Review of nanobody substitutions against a ribbon-helix-helix domain-containing protein

The target is a ribbon-helix-helix domain-containing protein: MRTQRKRSLSIAGHRTSVSLEEPFWTGLREIAAERNLPLTALIAEIDLARAEDNLSSALRLHVLAHYRAMAGRSA

The starting binder is a nanobody, numbered sequentially like the target: QLQLVESGGGLVQAGGSLRLSCTASGSIYNAGWFRQGPGKEREFVAVIMSSGGGAYYVDSVKGRFTISRDNAKNTLYLQMNSLKSEDTAVYYCAAQSLSYSSISSYWGKGTRVTVSS

The two are predicted to dock like this:
């Protein structure tokens, strides 16, 4: 069973659809709020820096790394 | 294949200023600066959006650094003022290029900035 939300984004004047499970969308919004960034700017940062071929994968990994760092390294 | 070449790094005293440049071999879309300090992981510094989407910064540089671009020269800039020793790092330019129907990201080789007291 797969529950993904498809959302259209404008990147450099081109529309891009990104499908993520809702917890990842929630995580991205929380990260963006913490950093005082619009969600689109955070996605652009991740897209710019990504090593992964797939943007959705890069976004999921970013969310995972963020919360792992908070849980494991918040001394 | 987009080529990115950074320049403008060097040694500067705390409180000083430097301007970094990144020249691309072709048109760029979203672009930004990242840095890697001694013993640290690479971190985001600033991004400038294409199409008037604005510029965004990591909190530690807000008010001190300004990212800008000159599309006619395919050049990205980072004006760094009020430099602190914590700003010592290799600074990397990254930019997106649109080729036909896809967007790819490219990195420069970096330019070293050393801030001494």
């Amino acid at each position: 069973m797969r529950t993904q939300r498809k959302r259209s984004l404008s990147i450099a004047g081109h529309r891009t659809s990104v499908s993520l499970e809702e917890p990842f969308w929630t995580g991205l919004r929380e990260i963006a709020a913490e950093r005082n960034l619009p969600l689109t700017a955070l996605i652009a940062e991740i897209d710019l820096a990504r090593a992964e071929d797939n943007l959705s994968s890069a976004l999921r990994l970013h969310v995972l790394a963020h919360y792992r760092a908070m849980a494991g390294r918040s001394a | 294949q987009l080529q990115l070449v950074e320049s403008g790094g060097g040694l500067v005293q705390a409180g000083g200023s430097l301007r970094l440049s990144c020249t691309a071999s072709g048109s760029i879309y979203n672009a930004g600066w990242f840095r890697q300090g001694p013993g640290k992981e690479r971190e985001f510094v600033a991004v400038i959006m294409s199409s008037g989407g604005g510029a965004y910064y990591v909190d530690s540089v807000k008010g001190r650094f300004t990212i800008s671009r000159d599309n006619a020269k395919n050049t990205l800039y980072l004006q760094m003022n009020s430099l602190k020793s914590e700003d010592t790092a290799v600074y990397y330019c990254a930019a997106q290029s649109l080729s036909y129907s896809s967007i790819s990201s490219y990195w420069g080789k970096g330019t070293r900035v050393t801030v001494s007291s």

None of these binders was made or assayed, so every structure and binding effect is a prediction.

The first candidate combines M49->F and L98->A in the binder, and predicted binding is about unchanged. In the starting design, M49 lies against target helix residues A41 and A44, while L98 meets the target's H14. One side chain grows and the other shrinks, but the variant cannot be placed reliably, and the effects could be small or could cancel. The starting design remains the parent sequence.

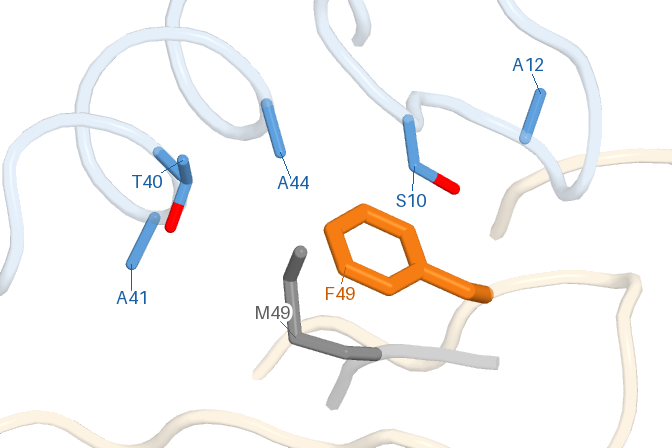
Binder M49->F near target T40, A41 and A44, with the old side chain gray, the new one orange and target residues blue. Only one of the repeated predictions is pictured each time, with dashes for its possible hydrogen bonds; the discussion ignores those that don't recur across predictions.

With A31->Y and M49->I, the modelled interaction gets weaker. Binder A31 only grazes target L48, and tyrosine needs much more room. Isoleucine, branched near the backbone, may fit target A41 and A44 less readily than flexible methionine. Either substitution could be responsible, and neither is kept.

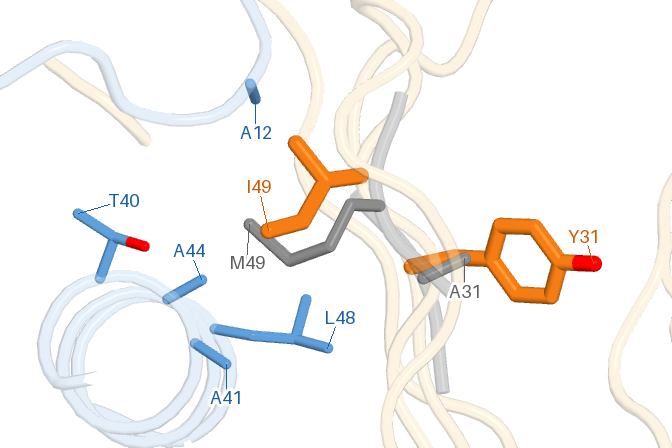
Binder M49->I and A31->Y with target A41, A44 and L48.

Pairing S50->G with Q96->V gives a predicted loss. In the parent sequence, S50 touches target A12, and Q96 hydrogen-bonds to target D47 while resting against L48. Valine cannot make that side-chain bond, which is a plausible cause, although removal of the serine side chain may also contribute.

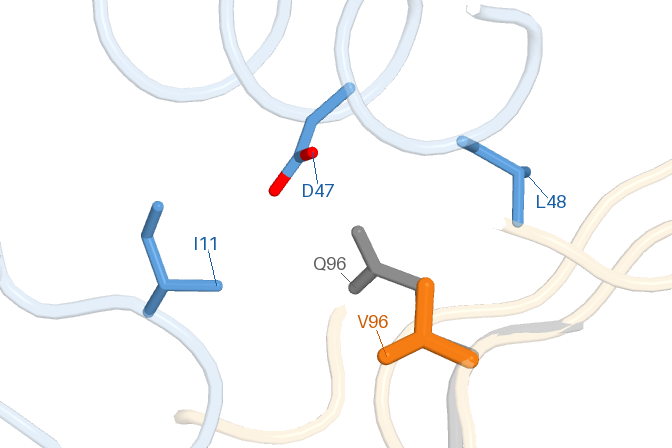
Binder Q96->V, overlaid on the parent pose, with target I11, D47 and L48.

The single substitution A94->D is expected to reduce affinity. Binder A94 sits against target L48. Where the aspartate would lie is uncertain, but a charged group next to a leucine would probably give up water without finding a polar partner.

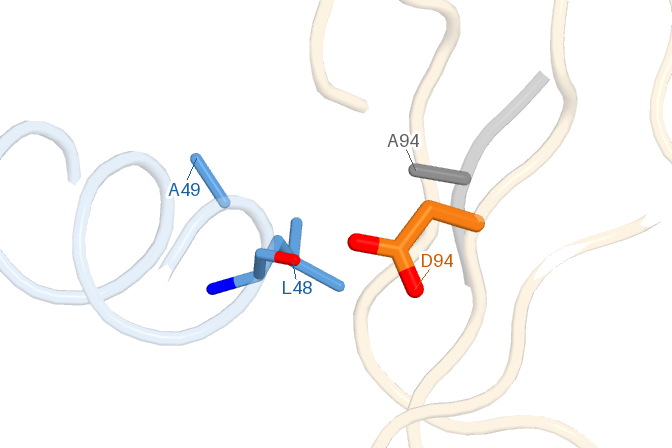
Binder A94->D beside target L48 and A49.

Taken alone, A31->Y weakens the modelled interaction, so it is unfavorable even without M49->I. The light contact between binder A31 and target L48 might suggest a gap to fill. The result instead suggests too little room for a ring, though there is no dependable structure to show a clash.

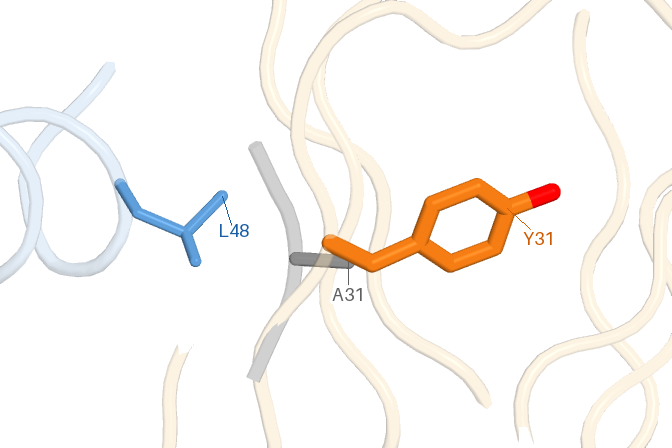
Binder A31->Y beside target L48.

A candidate carrying Q96->S and S105->M shows a predicted loss. Both original residues touch target L48; binder Q96 also hydrogen-bonds to target D47, and binder S105 to the backbone of D47 and L48. Serine at 96 may be too short to reach, and methionine at 105 has no hydroxyl, so either could loosen this polar attachment.

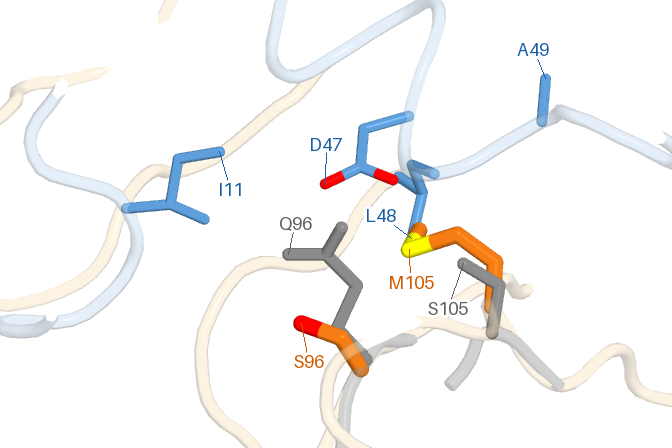
Binder S105->M and Q96->S, overlaid on the parent pose, with target D47, L48 and A49.

Y29->H together with Y56->W leaves expected affinity about where it was. Binder Y29 contacts target A12, and binder Y56 lies across target L37, P38 and A41. Both replacements are aromatic and may offer similar surfaces, but their contacts are unresolved. The parent sequence stays the same.

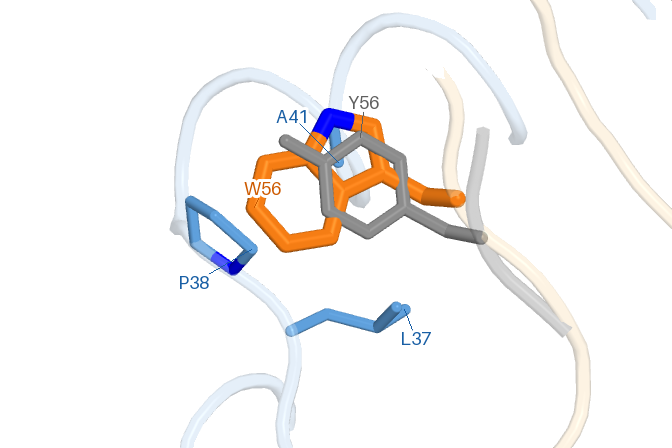
Binder Y56->W with target L37, P38 and A41.

When S105->L is the only substitution, the modelled interaction gets weaker. Leucine could in principle pair with target L48, but it cannot reproduce the serine's side-chain hydrogen bonding to the backbone of target D47 and L48. Its placement is uncertain, yet the result suggests that a small polar group matters more here than added hydrophobic surface.

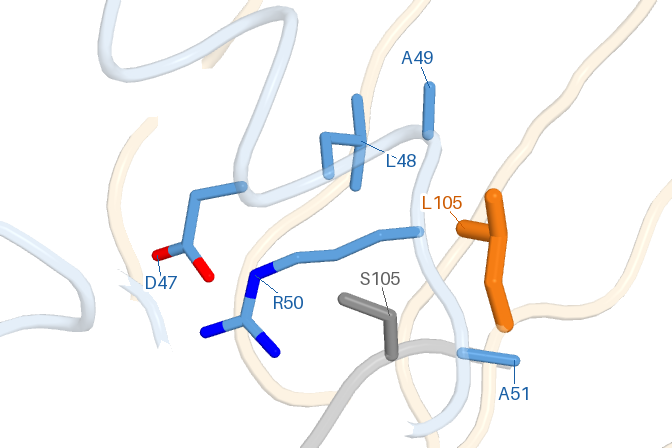
Binder S105->L alongside target residues D47 through A51.

Combining Y56->I and L98->Y is expected to reduce affinity. Isoleucine lacks the broad ring that covers target L37, P38 and A41, while tyrosine adds bulk where binder L98 meets target H14. The two effects cannot be separated, and the pair is set aside.

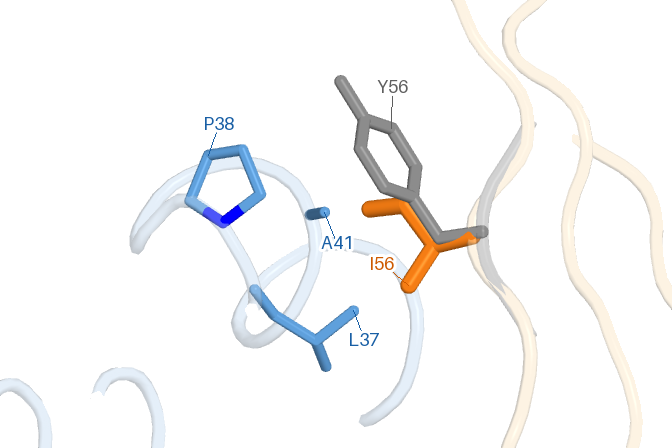
Binder Y56->I, superimposed on the parent pose, with target L37, P38 and A41.

Y29->G with L98->A produces a predicted gain. Binder position 29 gives up its contact with target A12, and A98 only brushes target H14. Hydrogen bonds appear elsewhere, from binder S50 to the backbone of target G13 and from binder K62 to the backbone of target N36. Removing bulk may let the nanobody settle differently against these loops, though neither substitution can be credited alone. This candidate becomes the parent sequence.

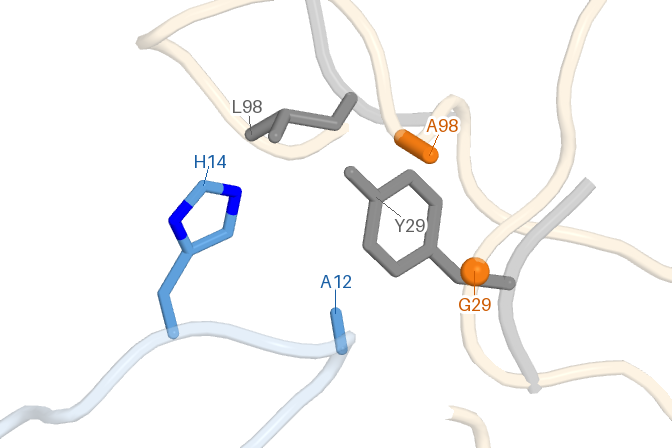
Binder Y29->G and L98->A with target A12 and H14.

On that parent sequence, A31->L and Y56->W bring a large predicted loss. Before the change, binder A31 lightly touches target L48 and Y56 covers target P38 and A41; afterward, the arrangement is uncertain. Crowding at 31 would agree with the A31->Y result, and Y56->W was earlier part of a neutral pair, but tryptophan may behave differently in this background.

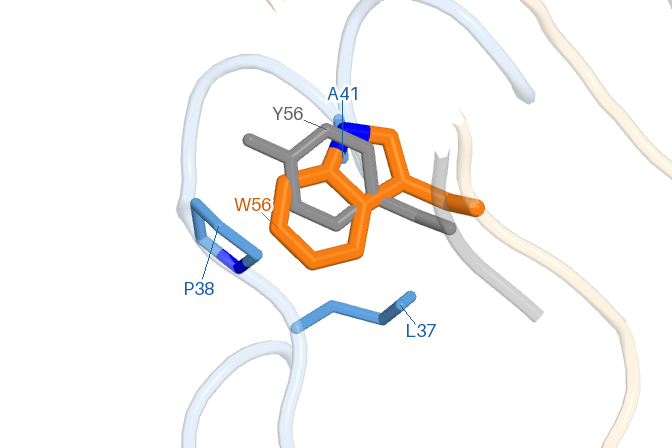
Binder Y56->W near target L37, P38 and A41.

Introducing G32->R and Y56->R makes the modelled interaction much weaker. Binder G32 is just within reach of target L48, and Y56 rests on target P38 and A41. Both sites are nonpolar, so long, charged side chains probably suit them poorly, although neither arginine can be located with confidence.

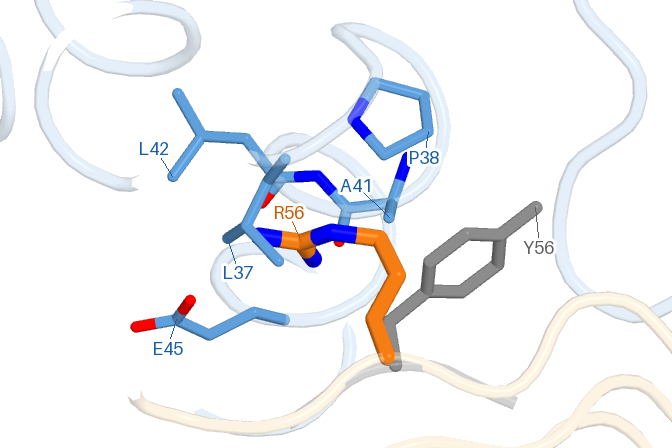
Binder Y56->R, overlaid on the parent pose, with target P38, A41, L42 and E45.

I103->G is expected to enhance affinity. The binder's isoleucine touches target A12 in the parent sequence, whereas the glycine uses its backbone to hydrogen-bond with target R50. Losing the branched side chain probably frees the binder loop to turn toward the arginine. The substitution is carried forward with Y29->G and L98->A.

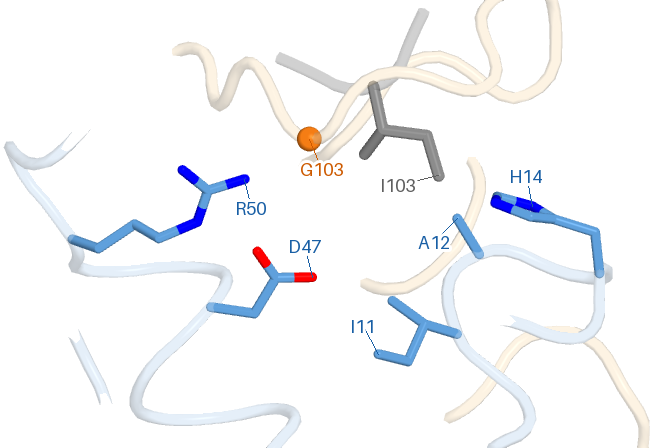
Binder I103->G with target A12, H14, D47 and R50.

The next candidate, G32->E, shows a large predicted loss. Binder G32 makes only marginal contact with target L48, and the glutamate has no well-defined placement. Its size may obstruct the close approach of the helix, and its charge may be unwelcome near target E45. A position with little direct contact can still be tightly constrained.

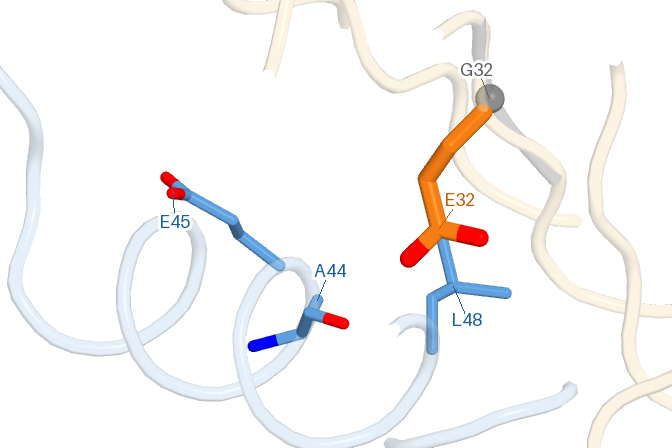
Binder G32->E, superimposed on the parent pose, with target A44, E45 and L48.

A94->Y and Q96->R together are expected to reduce affinity sharply. In the parent sequence, A94 now just grazes target L48, while Q96 contacts that leucine and hydrogen-bonds to target D47. Arginine could in principle pair with the aspartate, but enlarging both residues may overcrowd the space around L48. No trustworthy structure shows which matters more.

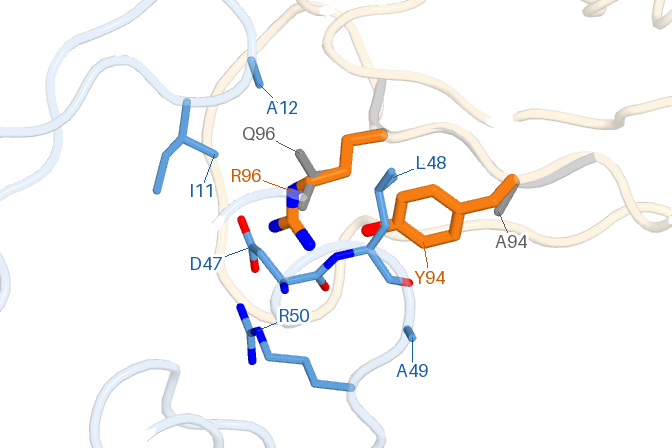
Binder Q96->R and A94->Y, overlaid on the parent pose, with target D47, L48, A49 and R50.

With N30->F and S50->Y, the modelled interaction becomes much weaker. Binder N30 only skims the target, whereas F30 presses against target I11, A12, A44, D47 and L48. Binder Y50 touches target A12, but the serine's hydrogen bond to the backbone of target G13 disappears, and binder Q96 loses its packing against target L48. The added hydrophobic contact apparently fails to repay what is disturbed.

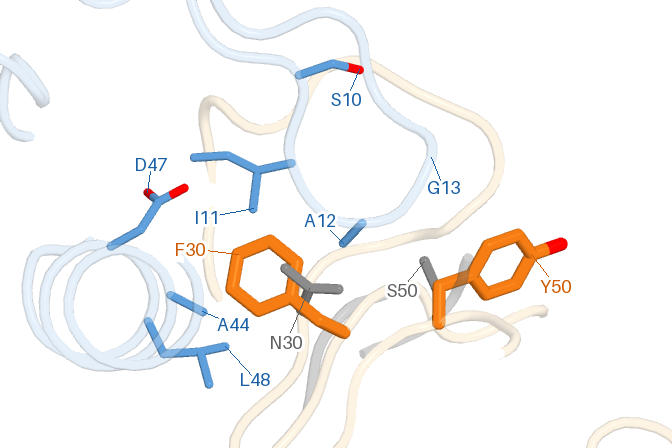
Binder N30->F and S50->Y with target I11, A12, G13, A44, D47 and L48.

Q96->K paired with S101->G yields a predicted gain. Where glutamine hydrogen-bonded to target D47 and touched L48, lysine lies along D47, forms a salt bridge with it and hydrogen-bonds to its backbone. It also comes close to the positive charge of target R50, a possible cost. Binder position 101 has no persistent target contact before or after. The salt bridge is the likeliest explanation, but glycine could help by altering the loop, and both substitutions enter the parent sequence.

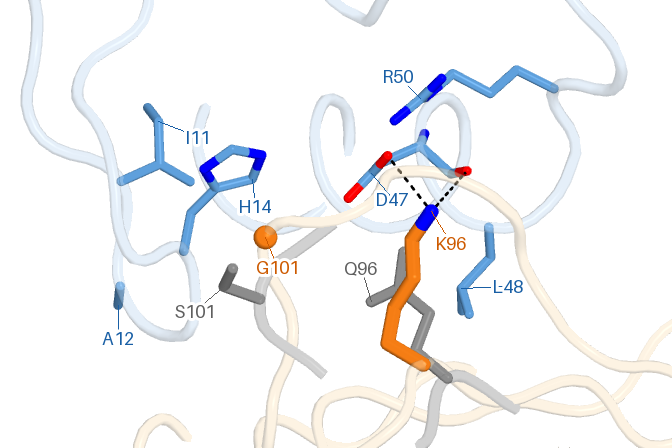
Binder Q96->K and S101->G with target H14, D47, L48 and R50.

Adding A31->T and G32->Y leads to a large predicted loss. Both small binder residues sit at the edge of contact with target L48, and their replacements cannot be positioned reliably. Every candidate that enlarges either position fares worse, whether the new side chain is charged, polar or hydrophobic, which points to limited space. Neither substitution is retained.

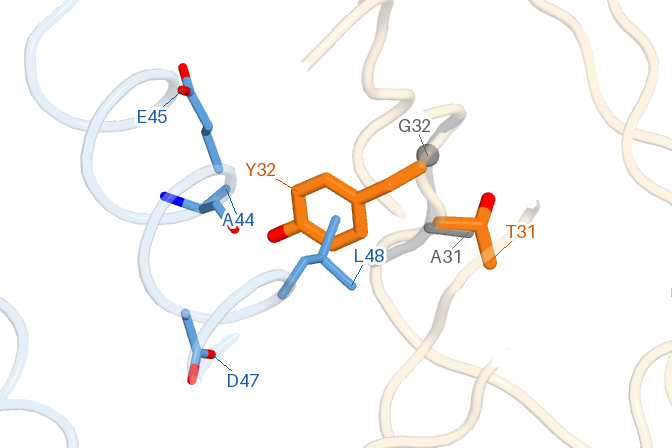
Binder G32->Y and A31->T, superimposed on the parent pose, with target A44, E45, D47 and L48.

The best design overall carries Y29->G, Q96->K, L98->A, S101->G and I103->G. It shows a large predicted gain over the start, with an interface modelled at moderate confidence.

Its sequence is: QLQLVESGGGLVQAGGSLRLSCTASGSIGNAGWFRQGPGKEREFVAVIMSSGGGAYYVDSVKGRFTISRDNAKNTLYLQMNSLKSEDTAVYYCAAKSASYGSGSSYWGKGTRVTVSS

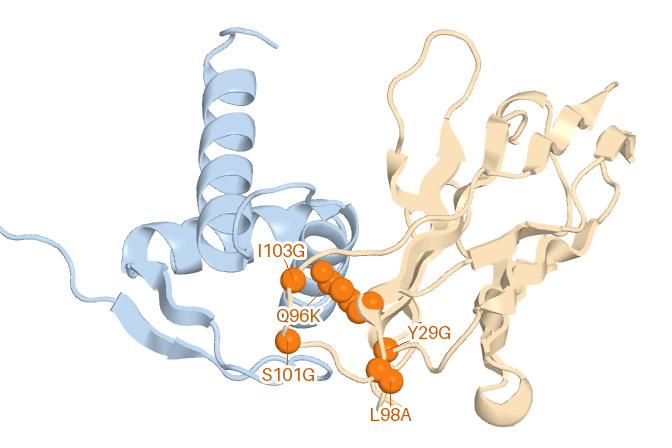
The whole final complex, with the target pale blue, the binder pale orange and side chains that differ from the start as orange spheres.

The predictions favor a binder that makes polar contacts around target D47, L48 and R50, where the helix ends. In the best design, binder K96 pairs with D47, the small S105 hydrogen-bonds to the helix backbone, and the backbone of G103 reaches R50. Nonpolar surface covers the neighboring stretch, with binder F34 on target L48 and A49, F44 on target E45, M49 on target A44, and Y56 on target P38 and A41. Binder D59 and K62 add hydrogen bonds to target N36. An aromatic ring appears preferable at binder position 56, though it is only varied in pairs, and the roles of binder F34, F44, D59 and K62 rest on modelled contacts alone.

The predictions also favor keeping binder positions 31, 32 and 94 small and uncharged beside target L48, and they support small residues at 29 and 98 in combination. They argue against bulky hydrophobic side chains at binder position 105, and against aromatic rings at 30 and 50 together. On this target, leaving room for hydrogen bonds and a well-placed salt bridge is expected to do more for affinity than adding bulk.